# A nanobody against an archaeal Lrp/AsnC regulator

The surface covered by this nanobody lay across strands, loops and helices of its target, an archaeal transcriptional regulator of the Lrp/AsnC family. Tyrosines, a proline, valines and a leucine offered nonpolar contact there, interspersed with acidic residues and lysines. All structures and binding outcomes described here were computed, not measured.

Target sequence: MVDKKSAEIDRSDIEEAMKSYYQDEPVKALIGLKVDTKYTDEIAKAVSLYENIVDVYLVTGDMDLLLKGYFENFKVLKDFLVKEVPKITGVKETKTMQVVTTFKEDGKVIDI

Starting nanobody: QVQLQESGGGLVQAGESLRLSCAASGGTEYIQTMGWFRQAPGKEREFVASIDRSGSTLYAMDFVKGRFTISRDNSKNTLYLQMNSLKPEDTAVYYCAAGLGARASGEESKYRYWGQGTQVTVSS

This is the structural model for those sequences.
């Protein structure tokens, strides 16, 4: 095996390696949307058409809609947020929470 | 990390029934849709049936819907295919597949995880 020689490590090489590592892992995310209220139903219908989105809730509090979604990798999540959501009229703001660990879901204990 | 393990294949006579099972393990919260595909010798792999977590189903063409029933048990992370009135043309390797998408689909590209396949042979 050829020895690795680290005369100099470019920061962009480290960043690329980290992106490649994370981009191959599936991502589970909770996505809050703040919306113009006259478009709430239209937005809920529009986001429900995406196969990545498995749940859509109208919620109280700081956000208006809460989505749960699964994405093949981080790039697909980013593309949803940057490319797809902006096409939907009335979305004012997004807040995204990537799920690190699911302890219980659908009444089933998974990882506690 | 998700792993799929098919079972229940084998040799049967035309007109008989088989039930295929597929057990999912590892990271199963990422599995939203599951499906069955099959590949006969010398042919391309083809869609058989798919089911989402809510139990909504999609079947390939009418000829399988009348004889095959897909189901899943979310509490056991297990997918089933009940195959009735088997014909020699049903002879194939049957593959279990699972994906992240919320809706049942016949498109192979929607399925991230695949089993090794189980052979079903129907003799006349």
């Amino acid at each position: 095996m050829v020895d690795k020689k680290s005369a100099e490590i470019d920061r962009s090489d480290i960043e690329e390696a980290m992106k490649s590592y994370y981009q191959d892992e599936p991502v589970k995310a909770l996505i809050g949307l703040k919306v113009d209220t006259k478009y709430t139903d239209e937005i809920a219908k529009a986001v429900s058409l995406y196969e990545n989105i498995v749940d859509v809730y109208l919620v109280t509090g700081d956000m208006d809609l809460l989505l749960k979604g699964y994405f093949e990798n981080f790039k697909v999540l980013k593309d949803f947020l940057v490319k797809e959501v902006p096409k939907i009229t009335g979305v004012k703001e997004t807040k995204t929470m990537q799920v690190v660990t699911t302890f219980k879901e659908d009444g089933k204990v998974i990882d506690i | 990390q998700v792993q799929l393990q098919e079972s229940g294949g084998g040799l049967v006579q035309a007109g008989e029934s088989l039930r295929l099972s597929c057990a999912a393990s590892g990271g199963t919260e990422y599995i939203q849709t599951m499906g069955w595909f099959r590949q006969a010798p010398g042919k391309e792999r083809e869609f058989v049936a798919s089911i989402d977590r809510s139990g909504s189903t999609l079947y390939a063409m009418d000829f399988v819907k009348g004889r095959f029933t897909i189901s899943r048990d979310n509490s056991k992370n297990t997918l089933y295919l009940q195959m009735n009135s088997l014909k020699p043309e049903d002879t194939a390797v049957y593959y279990c597949a699972a994906g992240l998408g919320a809706r049942a689909s016949g498109e192979e590209s929607k399925y991230r995880y695949w089993g090794q396949g189980t052979q079903v042979t129907v003799s006349s």

Numbering runs sequentially along each chain and follows no antibody scheme. At the outset, the binder's CDR1 loop covered target P26, K28, V54 and Y70, while its CDR3 stretched from target S48, L49 and E51 to D24 and E72. Each round mutated the working design, meaning the best so far, and was compared with it.

## Round 1: Q32R+A102P

The Q32R+A102P variant was predicted to bind less tightly than the starting nanobody and was dropped. In CDR1, Q32 had rested against target V54 and Y70, whereas arginine kept only Y70. In CDR3, A102 had touched target V54 and shared a backbone hydrogen bond with E51. Proline, which has no amide hydrogen to donate, merely lay against E51. Binder E29, R103 and K110 also lost polar contacts, and either mutation could have been responsible.

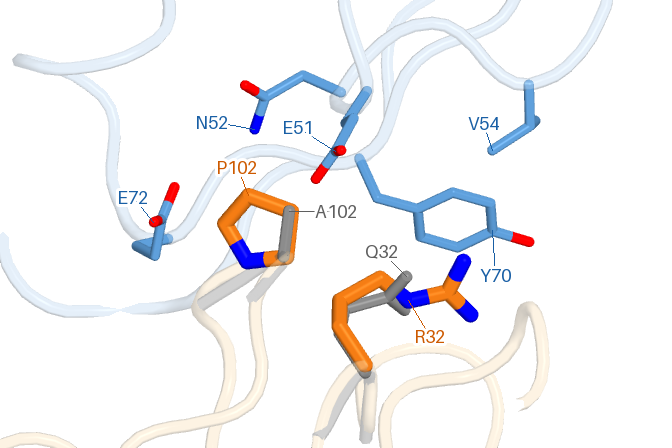
Q32R+A102P near target E51, V54 and Y70, with the old binder laid onto the new pose (old side chains gray, new ones orange, target residues blue). Here and below, any dashes link polar atoms that lie close in one sampled model; the description keeps to bonds found in a majority of the models.

## Round 2: R53D+R103S

For R53D+R103S, the predicted outcome was a large loss of affinity. R53 in CDR2 had only grazed target D106, but R103 in CDR3 had leaned on target L49 and hydrogen-bonded to the backbone of S48 and L49. The variant could not be placed reliably and was discarded. Serine may have lacked the reach, or aspartate may have been repelled by D106.

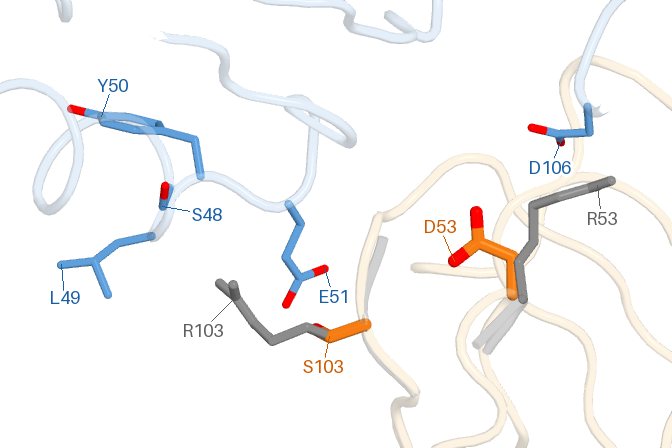
R53D+R103S laid onto the earlier design's pose, near target S48, L49 and D106.

## Round 3: K110Y+R112A

With K110Y+R112A, modelled binding went sharply downward. Both CDR3 residues had formed salt bridges, K110 with target E51 and R112 with target E72. R112 had also covered target P26 and hydrogen-bonded to the backbone of D24 and E72. No dependable complex emerged, plausibly because two acids lost their partners at once, and the working design kept both basic residues.

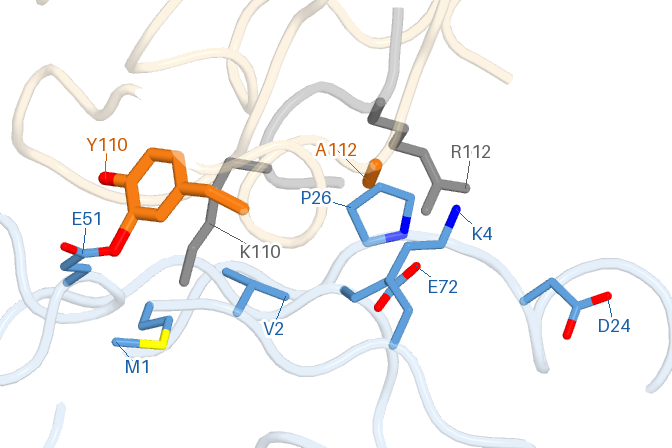
K110Y+R112A with target D24, P26, E51 and E72.

## Round 4: Y30I+R112Y

The pair Y30I+R112Y hurt predicted binding badly and was set aside. The ring of Y30 in CDR1 had spanned target P26, K28 and Y70. Isoleucine offers less surface, and tyrosine at 112 cannot replace a salt bridge to target E72. The variant's position was uncertain, and the two effects could not be separated.

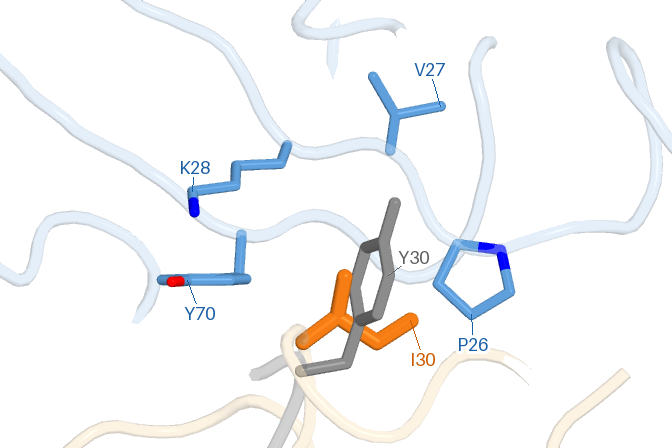
Y30I with target P26, K28 and Y70.

## Round 5: L100E

As far as computed binding went, L100E was highly detrimental. This CDR3 leucine had nestled among target P26, Y70 and E72, and with glutamate the binder found no convincing fit. Burying a carboxylate on a largely nonpolar patch beside another acid was probably costly. Leucine stayed.

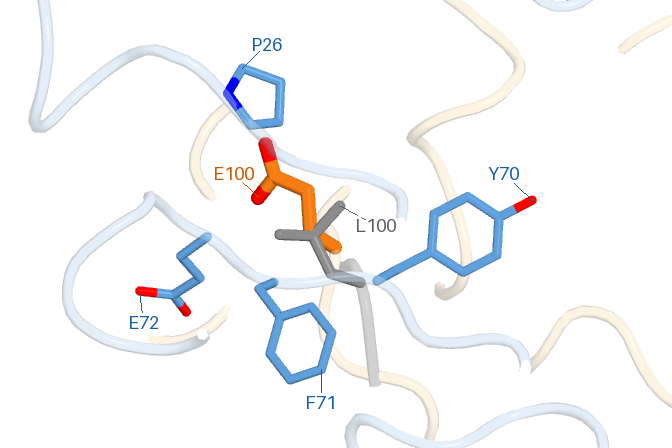
L100E with target P26, Y70 and E72.

## Round 6: R103F+A104P

Carrying R103F+A104P, the binder was predicted to bind better, and it became the working design. Position 103 in CDR3 gave up its hydrogen bonds to the target backbone, but its packing spread from L49 alone to L49, Y50 and E51. Binder residue 104 made no lasting contact before or after. A broad ring may have suited this stretch, and proline may have stiffened the loop, though neither mutation was made alone.

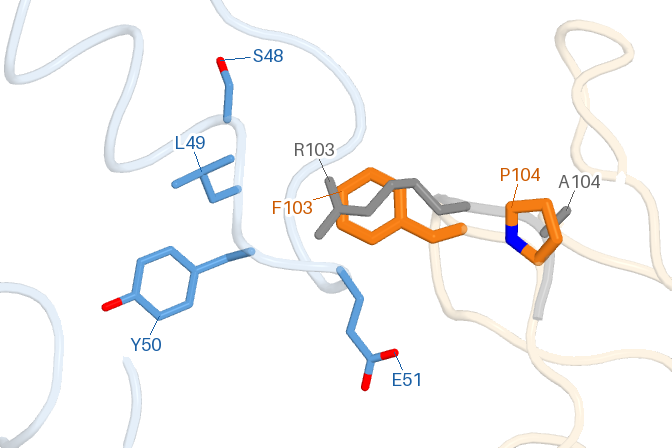
R103F+A104P with target L49, Y50 and E51.

## Round 7: G101H

Taken alone, G101H was expected to tighten binding, and it was carried forward. Glycine in CDR3 had scarcely reached target E51, whereas histidine settled against it. The added ring probably filled unused space at the interface.

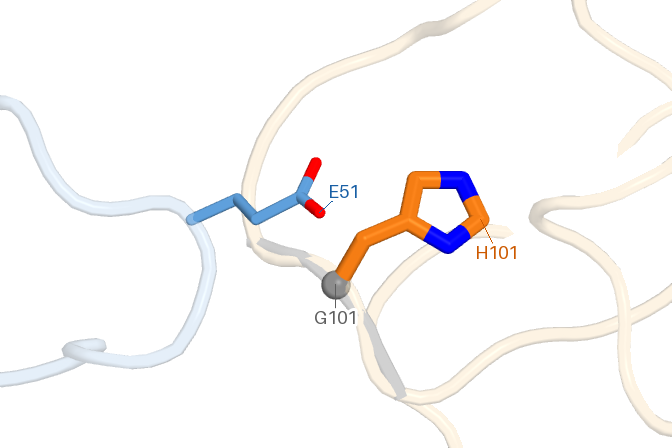
G101H with target E51.

## Round 8: E29H

The prediction for E29H was a steep loss of affinity. In the working design, E29 of CDR1 now formed a salt bridge with target K28, touched and hydrogen-bonded to target T102, and retained a backbone hydrogen bond to Y70. Histidine gave no trustworthy arrangement, perhaps for want of a negative charge, and was rejected.

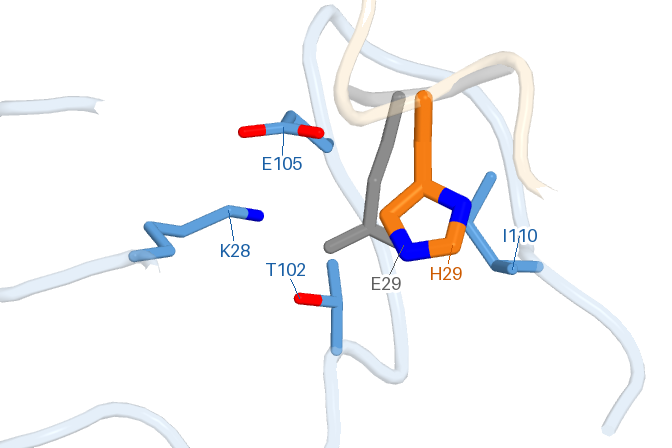
E29H with target K28 and T102.

## Round 9: Q32R+R112Y

Q32R+R112Y sent computed binding far downward and was not kept. Binder Q32 had lain on target V54 and Y70, and R112 by now made salt bridges to both target D24 and E72. The new contacts could not be established. Each mutation had already appeared in an unfavorable pair, but this combination isolated neither.

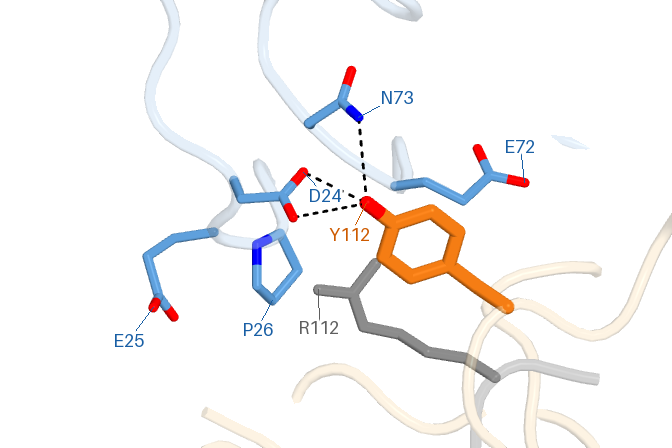
R112Y with target D24, P26 and E72.

## Round 10: R112I

R112I greatly harmed predicted binding, so arginine remained. Isoleucine could in principle cover target P26, but its side chain offers neither charge nor hydrogen bonds to D24 and E72. The binder had no well-defined placement, suggesting that nonpolar contact was insufficient here.

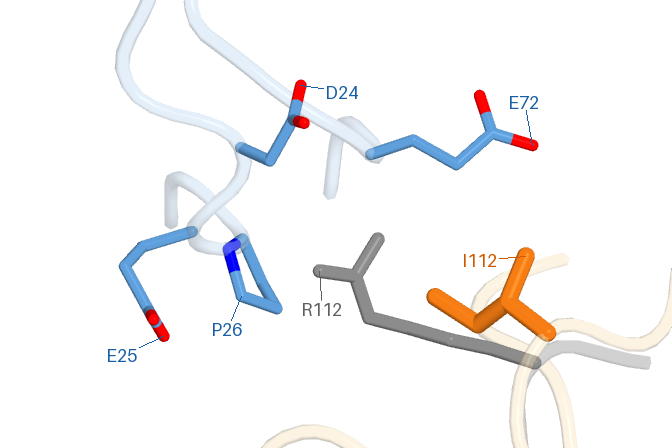
R112I with target D24, P26 and E72.

## Round 11: R112Y

For modelled binding, R112Y by itself was strongly detrimental and was likewise discarded. Tyrosine can donate a hydrogen bond, yet no reliable complex formed without arginine's links to target D24 and E72. This pointed to a need for the charged guanidinium group. The mutation might also suffice to explain rounds 4 and 9.

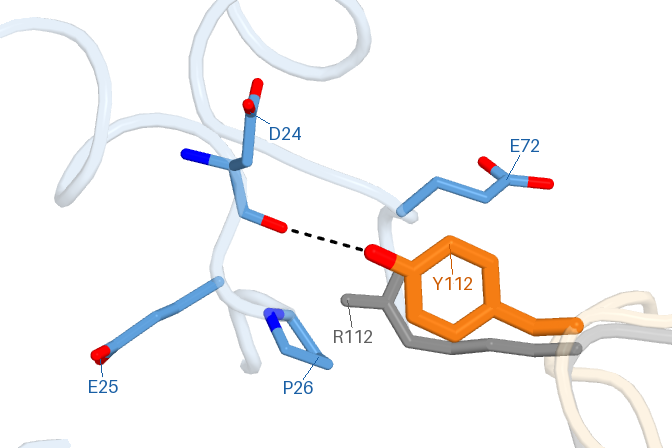
R112Y with target D24, E25, P26 and E72.

## Round 12: F103K

Carrying F103K, the binder was expected to bind far worse, and phenylalanine was retained. The ring had covered target L49, Y50 and E51, while lysine held no steady contact, even with the acid. Binder L100 gained packing against target Y70, but E29 lost its backbone hydrogen bond there and A102 its packing against target E51. Position 103 apparently benefited more from nonpolar surface than from positive charge.

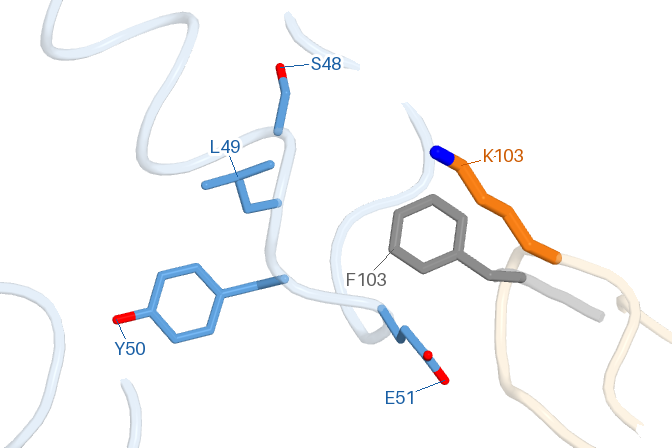
F103K with target L49, Y50 and E51.

## Round 13: Q32M

On its own, Q32M was predicted to bind much less tightly than the working design and was dropped. Glutamine had sat against target V54 and Y70, and the methionine variant could not be positioned with confidence. A nonpolar side chain might have been thought to suit those neighbors, so the contacts did not explain the loss.

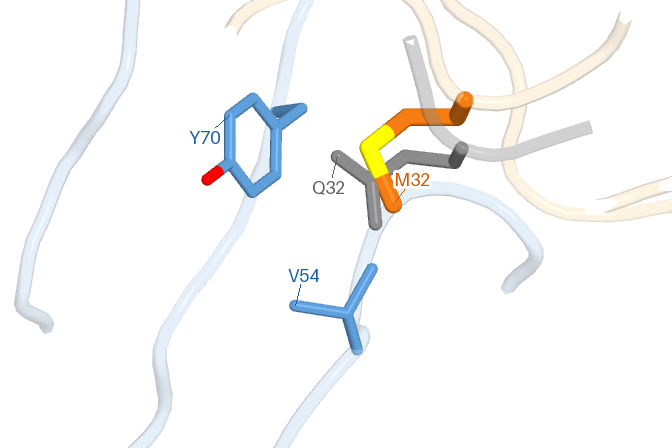
Q32M with target V54 and Y70.

## Round 14: E29Q

For E29Q, the computed outcome was a large drop in affinity. Glutamine preserved the backbone hydrogen bond to target Y70 but lost the salt bridge to K28 and the contacts with T102. Binder Y30 also came away from target K28. Because the amide is nearly the same size as the acid, charge was the likely difference. Glutamate stayed.

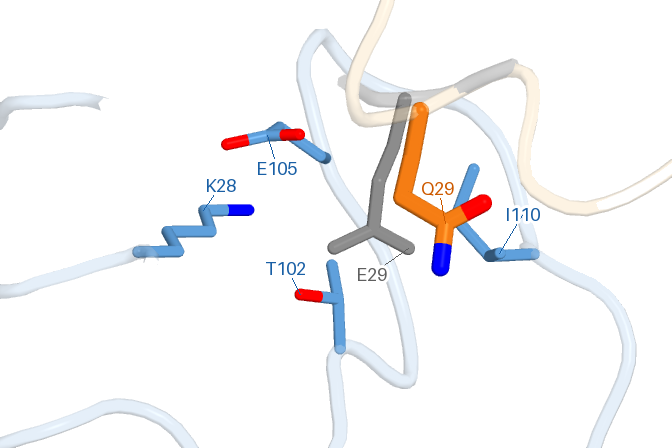
E29Q with target K28 and T102.

## Round 15: L100Y

With L100Y, predicted binding fell steeply, leaving the working design unchanged. Leucine had been lodged against target P26 and E72, and tyrosine yielded no credible binding geometry. Together with L100E, this suggested a snug site that tolerated extra bulk or polarity poorly.

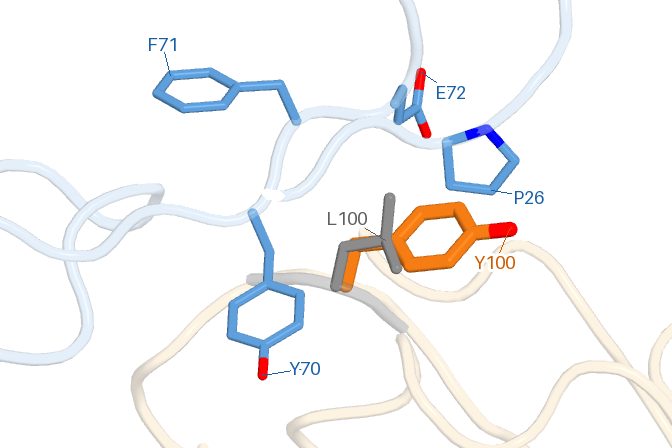
L100Y with target P26, Y70 and E72.

## Round 16: Y30W+Q32V

The pair Y30W+Q32V helped predicted binding and was kept. In CDR1, tryptophan maintained the contacts with target P26, K28 and Y70 and added V27, while valine covered V54 and Y70 as glutamine had. Binder R53 gained a hydrogen bond to target Y70 and a salt bridge with D106, although it also approached the like-charged K68. A wider ring and a compact neighbor may have improved the fit, but the credit could not be divided.

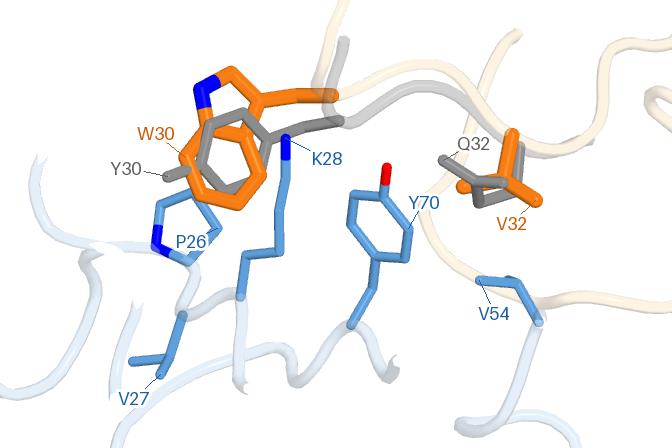
Y30W+Q32V with target P26, V27, K28, V54 and Y70.

## The final design

The best design carried Y30W+Q32V+G101H+R103F+A104P. It was predicted to bind far better than the starting nanobody, through a confidently modelled interface that also included hydrogen bonds from framework N74 and N77 to target K108.

Final sequence: QVQLQESGGGLVQAGESLRLSCAASGGTEWIVTMGWFRQAPGKEREFVASIDRSGSTLYAMDFVKGRFTISRDNSKNTLYLQMNSLKPEDTAVYYCAAGLHAFPSGEESKYRYWGQGTQVTVSS

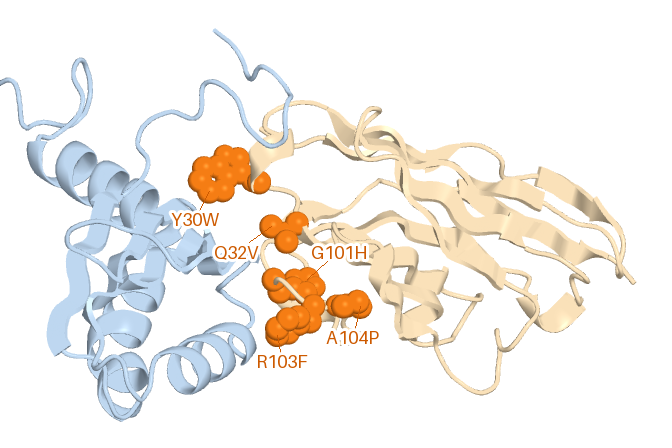
The whole final complex, with the target pale blue, the binder pale orange and the side chains that differ from the start as orange spheres.

## What this target wants from a binder

The predictions favor well-fitted packing from CDR1 and CDR3. Around target P26, V54 and Y70, that means leucine at binder position 100 and a large aromatic at 30 paired with a compact valine at 32. Along target L49 to E51, they favor histidine at 101 and phenylalanine at 103, the latter tested only alongside proline at 104. Charged partners complete the interface: binder E29 for target K28, R112 for target D24 and E72 and, less certainly, K110 for target E51.

The changes to avoid, by the same predictions, are removing the charge at binder position 29 or 112, placing an acid or a bulky polar ring at 100, and putting lysine at 103 or methionine at 32. Arginine at 32 and proline at 102 are also suspect, although both were tried only in pairs.